# A nanobody against a Paenibacillus YraN family protein

Target, a YraN family protein from Paenibacillus: MTKSRKAAGTEGERLAQEHLALYGYEILDVNWRCKAGELDIVAKKDGTLIFVEVRARTASSMHAFGAPQESVDYRKRMKLRRLAEIYLLQTGRSGVPVRFDVIAVTLASIGGASDIRHIQNAL

Starting nanobody: EVQLVESGGGVVQPGGSLRLSCVASRITSPIDIMAWYRQTPGNQRDWLATINYYGRTKYADSVKGRFTVSRDNAKNTVYLQMNSLRPEDTALYYCRDALGRYWGQGTLVTVSS

The predicted pose of the binder on its target:
């Protein structure tokens, strides 16, 4: 894995968190881990718990591979739902309404984002 | 560990104004994103307004046009100017370091008719 991919992923997650915070989402956890995997961002808004998957690409990577993936395939959806259930149990939040979102970030070569797309109910 | 202290709460008549302050201490750099919330007994905290380091703001619909968030980065302070206050604005008001996930202890605002 190249340094630019790690940097893009980290910067994408930072930008996604800033986006969520600016739009009134209460960020509860970032990079939450359990034995089954990891959740990128867990946030709350209007009584709903939102699990956010972050997708990021650099501008140069976008030219080679296209825009960041905004959808999540079936296997990843099932894994995310399982992780969310574990989160709800471990935090005592069973029964709370849940939502799964994707934030797709296209990173600018000079820093920051050239595009942020927040796709609600992306699963 | 970041410490946030709200002040400026009090008792005011409907239609009045108050200015809340939130001072951040024990920080190594200015807090990027600060938010204001309020809470009434038995309810969850409601988001009101957010301001980033460069002064970009967002507001909940319930307070748009009546409340203004601002900041003074040199003083590590964020303000909430509350105008045209209504009895339903009575609440405990909190500031939050949104990215560091720290809360202040709150300041009480009472709007009584």
């Amino acid at each position: 894995m190249t340094k630019s991919r790690k940097a893009a992923g980290t910067e994408g997650e930072r930008l996604a968190q800033e986006h969520l915070a600016l739009y009134g989402y209460e960020i509860l956890d970032v990079n939450w881990r359990c034995k089954a995997g990891e959740l990128d961002i867990v946030a709350k808004k209007d009584g709903t718990l939102i699990f956010v998957e972050v997708r990021a690409r650099t501008a140069s990577s976008m030219h080679a591979f296209g825009a960041p993936q905004e959808s999540v395939d079936y296997r990843k959806r099932m894994k995310l739902r399982r992780l969310a259930e574990i989160y709800l149990l471990q935090t005592g939040r069973s029964g709370v309404p849940v939502r799964f979102d994707v934030i797709a970030v296209t990173l600018a070569s000079i820093g920051g984002a050239s595009d942020i797309r927040h796709i609600q109910n992306a699963l | 560990e970041v410490q946030l202290v709200e002040s400026g709460g009090g008792v005011v008549q409907p239609g009045g104004s108050l200015r809340l302050s939130c001072v951040a201490s024990r920080i190594t750099s200015p807090i990027d994103i600060m938010a204001w919330y309020r809470q009434t007994p038995g309810n969850q905290r409601d988001w009101l307004a957010t301001i980033n380091y460069y002064g970009r703001t967002k507001y909940a619909d319930s307070v748009k046009g009546r409340f203004t968030v601002s900041r003074d980065n040199a003083k590590n302070t964020v303000y909430l100017q509350m105008n045209s206050l209504r009895p339903e604005d009575t609440a405990l008001y909190y500031c939050r370091d949104a990215l560091g996930r720290y809360w202040g202890q709150g300041t009480l605002v009472t709007v009584s008719s």

The site comprised a target helix bearing Arg14, Gln17, Glu18, Ala21, Leu22 and Tyr23, a turn at Gly24 and Tyr25, and a strand from Glu26 to Val30. The binder's CDR1 and CDR2 faced the helix, while CDR3 reached both helix and strand.

All structures and binding changes were computed, and none was checked by experiment. Nanobody residues are numbered sequentially, and each mutant was made from and compared with the incumbent, the best design up to that point.

## The three loops on the helix and strand

The first mutant combined Ile33Phe in CDR1 with Leu99Phe in CDR3. Ile33 had rested on the target's Glu18 and Ala21, and Leu99 on Gln17 and Glu18. Upon these replacements, the complex was predicted to form less readily. No reliable binding arrangement emerged; one or both rings may have been too bulky for the helix face.

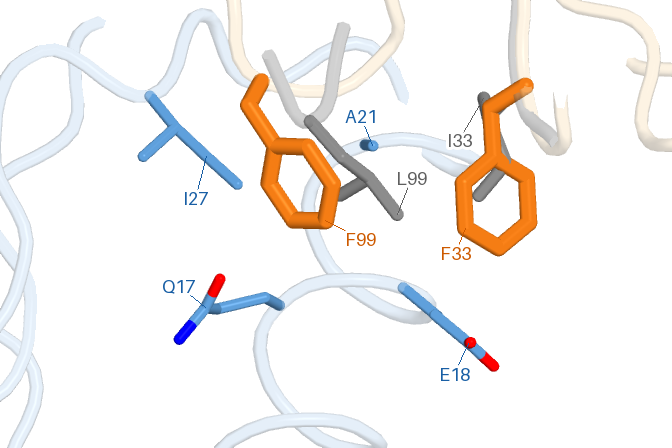
Ile33Phe and Leu99Phe, laid onto the earlier design's pose, with old side chains in gray, new ones in orange and target Gln17, Glu18, Ala21 and Ile27 in blue. The close-ups each come from a single predicted structure, whose polar contacts are dashed; the text follows the consensus of the predictions, so the two can differ.

Ala98Leu enlarged a CDR3 residue that had only grazed the target's Ala21. With it, the binder was expected to bind more loosely. Its placement became uncertain, possibly because leucine lacked room there.

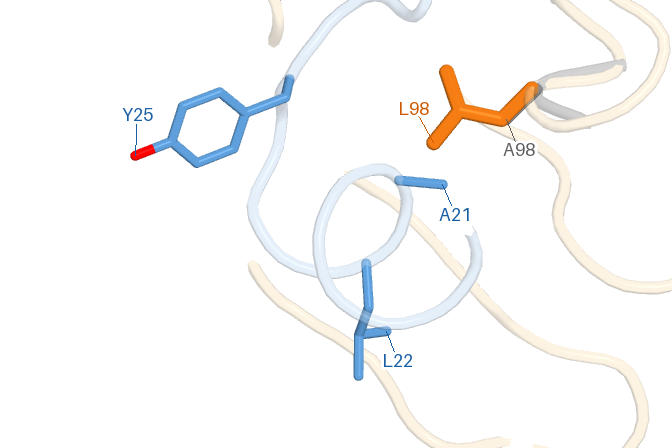
Ala98Leu, laid onto the earlier design's pose, near target Ala21, Leu22 and Tyr25.

Lys58Trp in CDR2 came with Arg101Met in CDR3. Lys58 had lain against the target's Leu22 and Tyr23, and Arg101 against Ile27 and Leu28. In silico, affinity declined relative to the incumbent. The model could not settle on a complex, although both new side chains were hydrophobic and might have seemed suited to those neighbors.

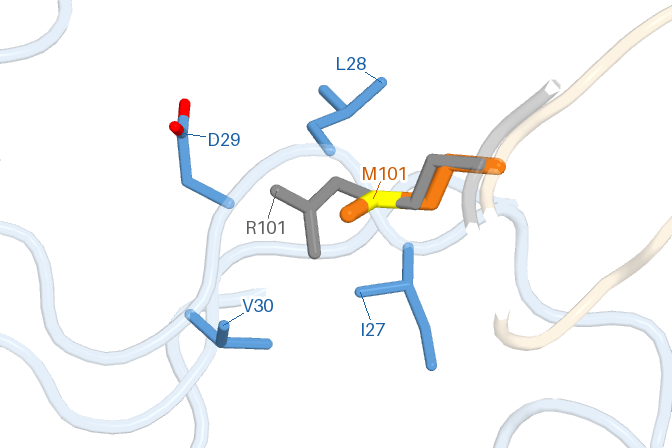
Arg101Met beside target Ile27, Leu28, Asp29 and Val30.

## CDR2 at Leu22 and Tyr23

Arg56Glu and Lys58Gly removed two positive CDR2 side chains, both of which had leaned on the target's Leu22, with Lys58 also reaching Tyr23. Predicted affinity increased greatly, and this mutant became the incumbent.

Both new residues merely brushed Leu22, but contacts shifted elsewhere. The binder's Asp32 gained a salt bridge to Arg14, Thr50 met Ala21, and Asn52 hydrogen-bonded to Glu18, while Ile33 left Ala21 and Leu99 left Glu18. The pair apparently let the binder sit differently on the helix.

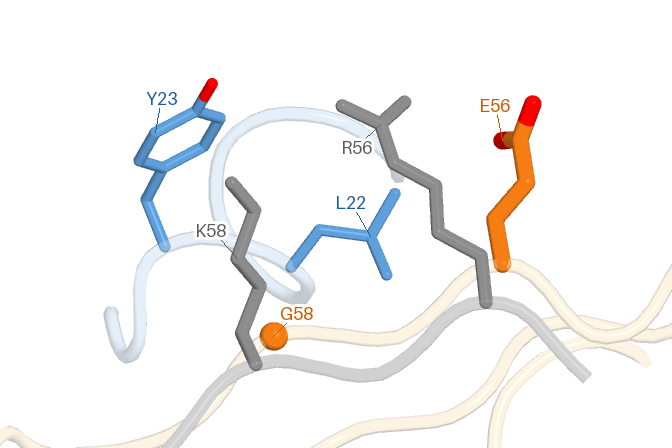
Arg56Glu and Lys58Gly beside target Leu22 and Tyr23.

Gly58Arg restored a long positive side chain where glycine had scarcely reached the target's Leu22. The mutant was predicted to perform far worse than the incumbent. Arg58 lay against Leu22 and Tyr23 and hydrogen-bonded to the latter, but the newly gained contacts of Asp32, Thr50 and Asn52 disappeared. Its local gains probably came at the expense of a better overall fit.

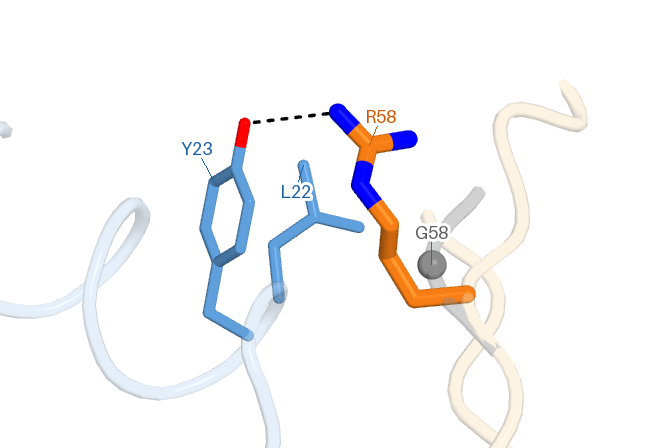
Gly58Arg beside target Leu22 and Tyr23.

## CDR3 and the CDR2 flank

Ala98Tyr and Arg101Tyr put two aromatic rings into CDR3. Ala98 had lightly touched the target's Ala21 and Ile27, and Arg101 had covered Ile27 and Leu28. The modelled complex formed far less readily and had no dependable geometry. Crowding at position 98 would agree with the leucine result, though either ring could have been responsible.

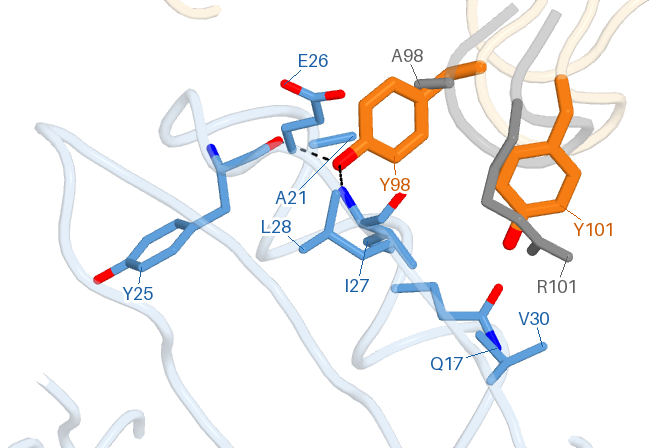
Ala98Tyr and Arg101Tyr near target Gln17, Ala21, Tyr25, Glu26, Ile27, Leu28 and Val30.

Gly58Lys lengthened the residue at the edge of the target's Leu22, while Arg101Gly removed the side chain lying on Ile27 and Leu28. The binder was predicted to bind much more loosely, and could not be placed with confidence. Lysine may have acted as arginine had at 58, and glycine offered the strand no side chain.

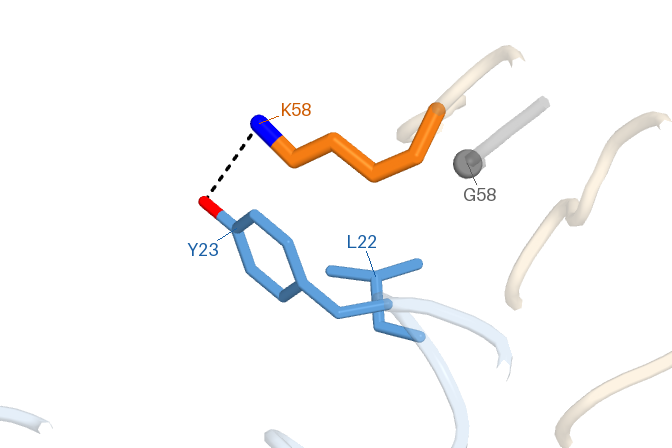
Gly58Lys beside target Leu22 and Tyr23.

Thr57Glu altered a CDR2 residue in faint contact with the target's Leu22, and Leu99Ala shortened the one resting on Gln17. Computed affinity fell far below the incumbent's. With no trustworthy structure, lost packing at 99 could not be distinguished from an unwelcome charge at 57.

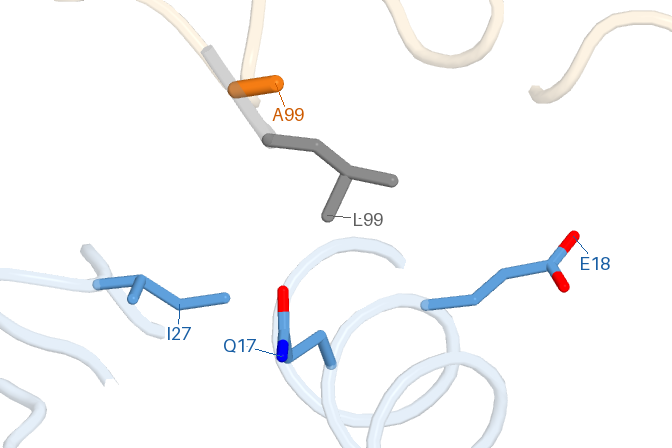
Leu99Ala near target Gln17, Glu18 and Ile27.

Arg101Ile alone replaced the arginine lying across the target's Ile27 and Leu28. Predicted affinity decreased. Isoleucine kept no consistent contact with the target, suggesting that reach mattered more here than hydrophobicity.

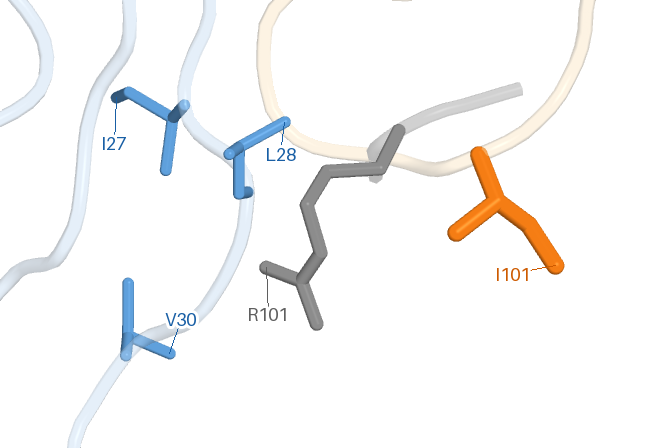
Arg101Ile near target Ile27, Leu28 and Val30.

## CDR1 and CDR2 along the helix

Asp32Lys reversed a CDR1 charge that had paired with the target's Arg14 while sitting near the like-charged Glu18. It came with Gly58Gln, at the margin of Leu22. This mutant was predicted to perform about on par with the incumbent, which was retained.

Lys32 exchanged partners, bridging to Glu18 while lying near Arg14. Gln58 met Leu22 and Tyr23 and hydrogen-bonded to the tyrosine. The binder's Ile33 and Leu99 gained packing on the helix, but Thr50 lost Ala21 and Asn52 lost its bond to Glu18. Gains and losses seemingly balanced.

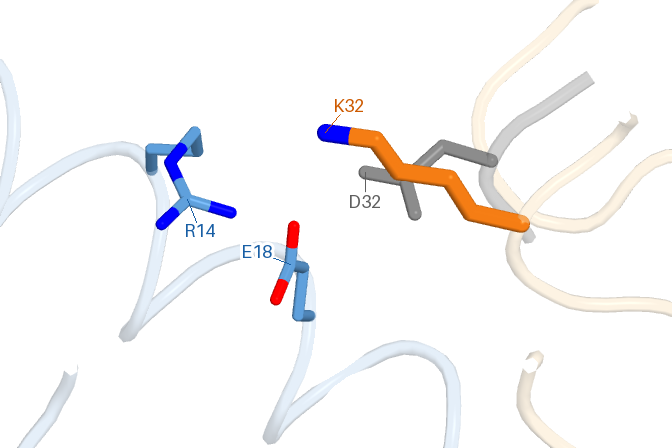
Asp32Lys beside target Arg14 and Glu18.

Ile33Val trimmed a side chain resting on the target's Glu18. Its companion, Thr50Asn, changed a CDR2 residue that had nestled against Ala21 and Leu22 and hydrogen-bonded to the Ala21 backbone. The complex was predicted to form far less readily, and its arrangement was unresolved. Asparagine may have failed to reproduce threonine's combination of hydroxyl and methyl groups, but this mutant did not separate the two replacements.

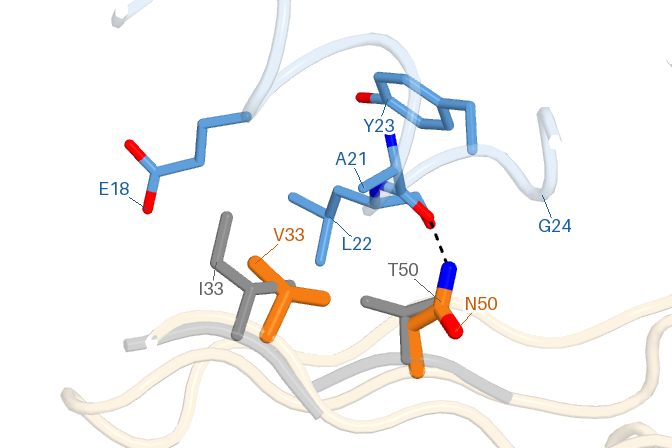
Ile33Val and Thr50Asn near target Glu18, Ala21, Leu22, Tyr23 and Gly24.

Ile33Glu made the residue against the target's Glu18 acidic, and Thr57Met lengthened one that skimmed Leu22. The binder was expected to bind much more loosely. No reliable complex was found; repulsion between Glu33 and Glu18 was a plausible contributor.

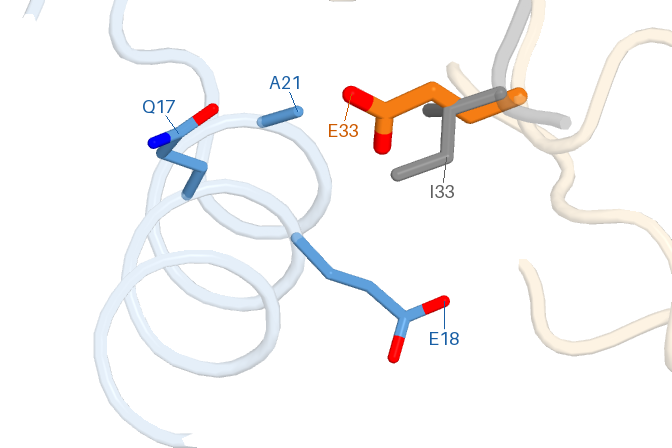
Ile33Glu, laid onto the earlier design's pose, near target Gln17, Glu18 and Ala21.

Glu56Met removed a CDR2 charge that had only grazed the target's Leu22. In silico, affinity declined sharply. Methionine touched Leu22 just as lightly, so the contacts did not explain the loss. Glutamate itself nevertheless appeared valuable, and may have contributed to the earlier gain from Arg56Glu with Lys58Gly.

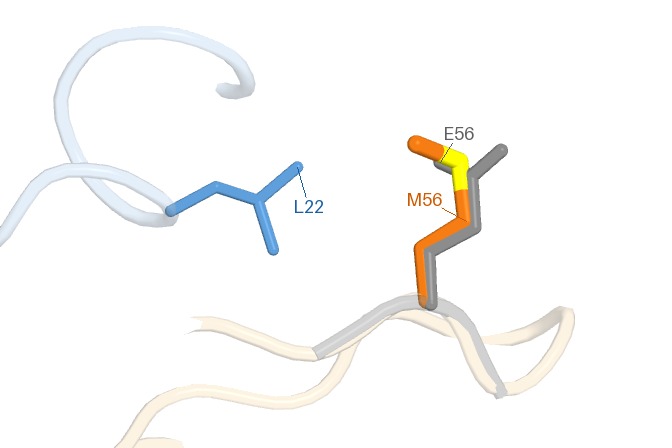
Glu56Met beside target Leu22.

## The strand and the interface rim

Arg101Lys kept the positive charge of the residue covering the target's Ile27 and Leu28. Predicted affinity decreased relative to the incumbent. Lysine only brushed Leu28 and Asp29, so charge alone seemed insufficient; arginine's length and flat guanidinium group probably fitted the strand better.

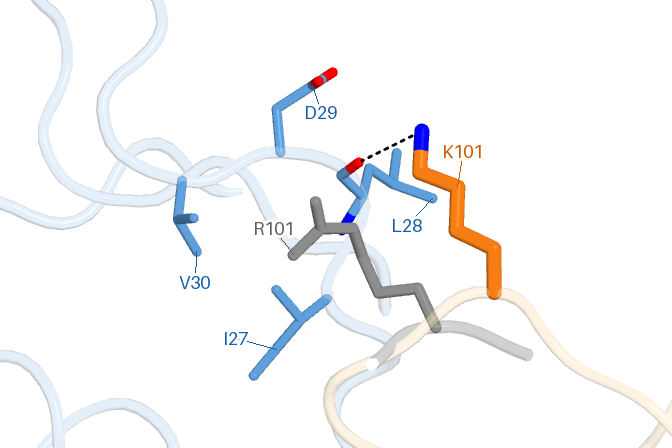
Arg101Lys near target Ile27, Leu28, Asp29 and Val30.

Gly100Arg changed a CDR3 residue that had no persistent contact with the target. The mutant was predicted to perform better and became the incumbent. Arg100 made no lasting contact either, leaving the gain unexplained, although an effect on loop shape or long-range electrostatics was possible.

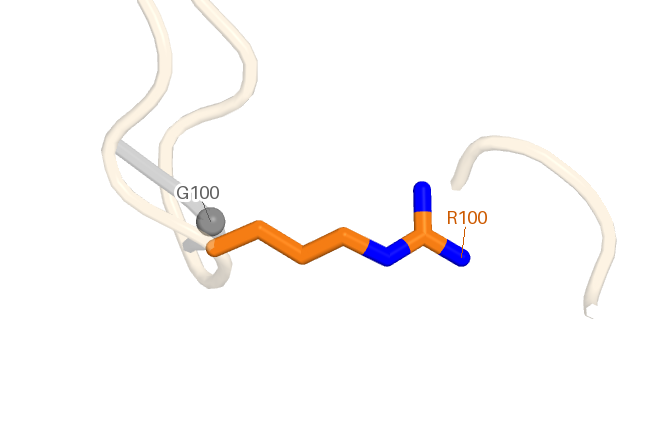
Gly100Arg, with no target residue close enough to be drawn.

Thr28Lys altered a CDR1 residue lying clear of the target, and Gly58Glu added a side chain at the edge of Leu22. The modelled complex formed less readily. Lys28 stayed out of contact, while Glu58 settled against Leu22 and Tyr23. The binder's Ile33 regained Ala21 and Thr50 lost its packing there, a shift also seen with arginine and glutamine at 58 and perhaps caused by filling that space.

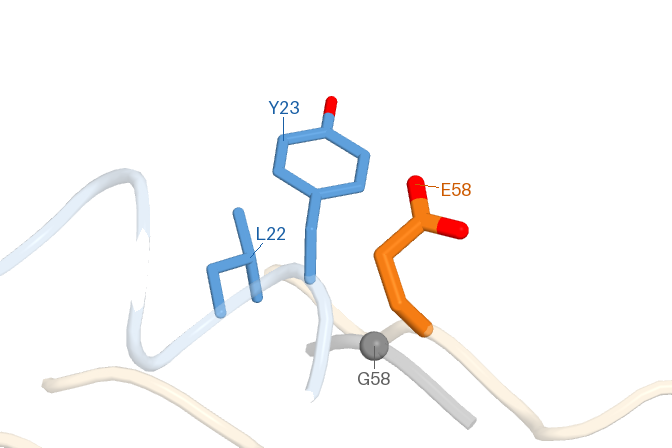
Gly58Glu beside target Leu22 and Tyr23.

Arg101Trp put a large ring system where arginine had lain on the target's Ile27 and Leu28. The binder was predicted to bind far more loosely, and its position became uncertain. The rigid indole presumably could not follow the strand as arginine's flexible chain did.

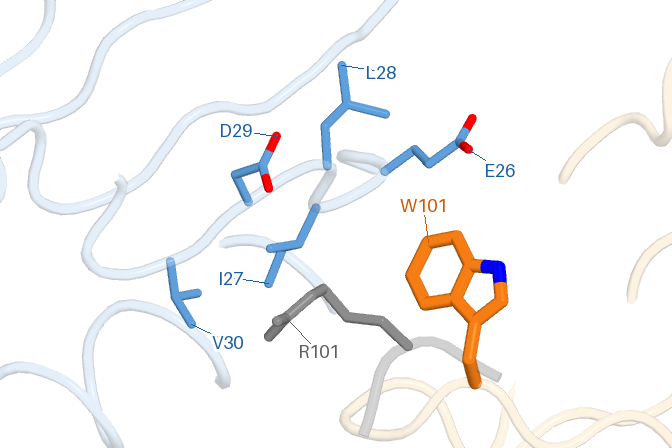
Arg101Trp near the target strand from Glu26 to Val30.

Ile33Thr and Arg101Ile changed the residues resting on the target's Glu18 and on Ile27 and Leu28, respectively. Computed affinity declined. Thr33 hydrogen-bonded to Glu18, but Ile101 made only glancing contact with the strand. Since Arg101Ile had been unfavorable alone, threonine's own effect remained unclear.

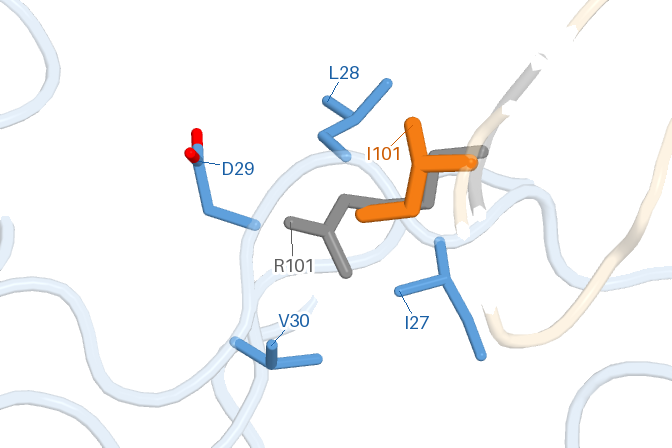
Arg101Ile near target Ile27, Leu28, Asp29 and Val30.

Ile31Val and Ile33Val each removed one carbon from CDR1. Ile31 had made no sustained target contact, whereas Ile33 had rested on Glu18. Predicted affinity increased, and the mutant became the incumbent. Val31 remained out of contact and Val33 still met Glu18, so the contacts explained nothing of the gain, and neither replacement could be credited alone. Valine's acceptance here did point to Thr50Asn as the likelier problem in the earlier pair.

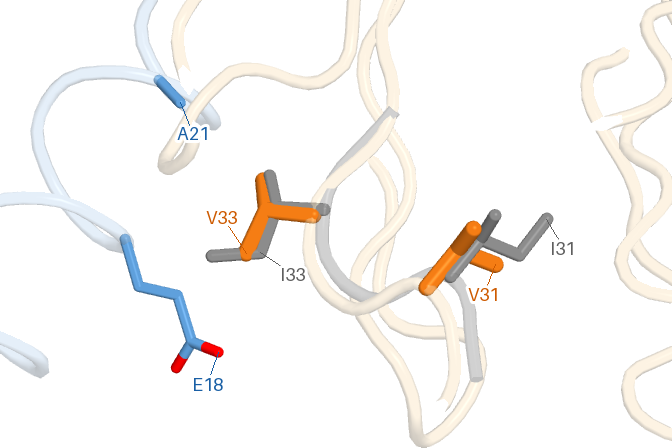
Ile31Val and Ile33Val near target Glu18 and Ala21.

## What the target asks of a binder

The best design carried Ile31Val, Ile33Val, Arg56Glu, Lys58Gly and Gly100Arg. It was predicted to bind far better than the starting nanobody, with a confidently modelled interface.

Final nanobody: EVQLVESGGGVVQPGGSLRLSCVASRITSPVDVMAWYRQTPGNQRDWLATINYYGETGYADSVKGRFTVSRDNAKNTVYLQMNSLRPEDTALYYCRDALRRYWGQGTLVTVSS

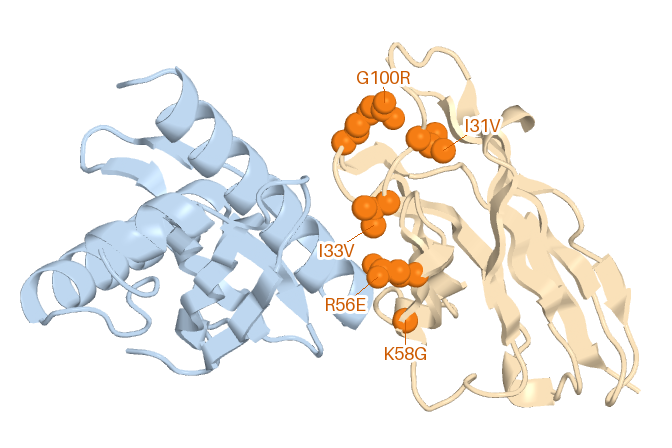
The final complex, with the target pale blue, the binder pale orange and side chains that differ from the start as orange spheres.

Along the target helix, the predictions favored a close fit of modest side chains: Asp32 paired with Arg14, a small aliphatic residue at 33 and Asn52 against Glu18, and Leu99 on Gln17. Thr50 lay on Ala21 and Leu22 and hydrogen-bonded to the Ala21 backbone. At the turn and strand, framework Trp47 covered Tyr23 and Gly24, Trp103 met Glu26, and Arg96 bonded to the Ile27 backbone; these three binder residues were never varied.

The predictions also favored arginine at 101 over Ile27 and Leu28, alanine at 98 and glycine at 58, although glutamine at 58 was tolerated alongside Asp32Lys. Glutamate at 56 and arginine at 100 were preferred for reasons the contacts did not reveal, the former despite lying near the target's Glu18.

The changes to avoid, by these predictions, were a long positive side chain at 58, methionine at 56, added bulk at 98 and any tested substitute for Arg101. Evidence from paired replacements also cautioned against aromatic or acidic residues at 33, asparagine at 50, and either enlarging or shortening Leu99.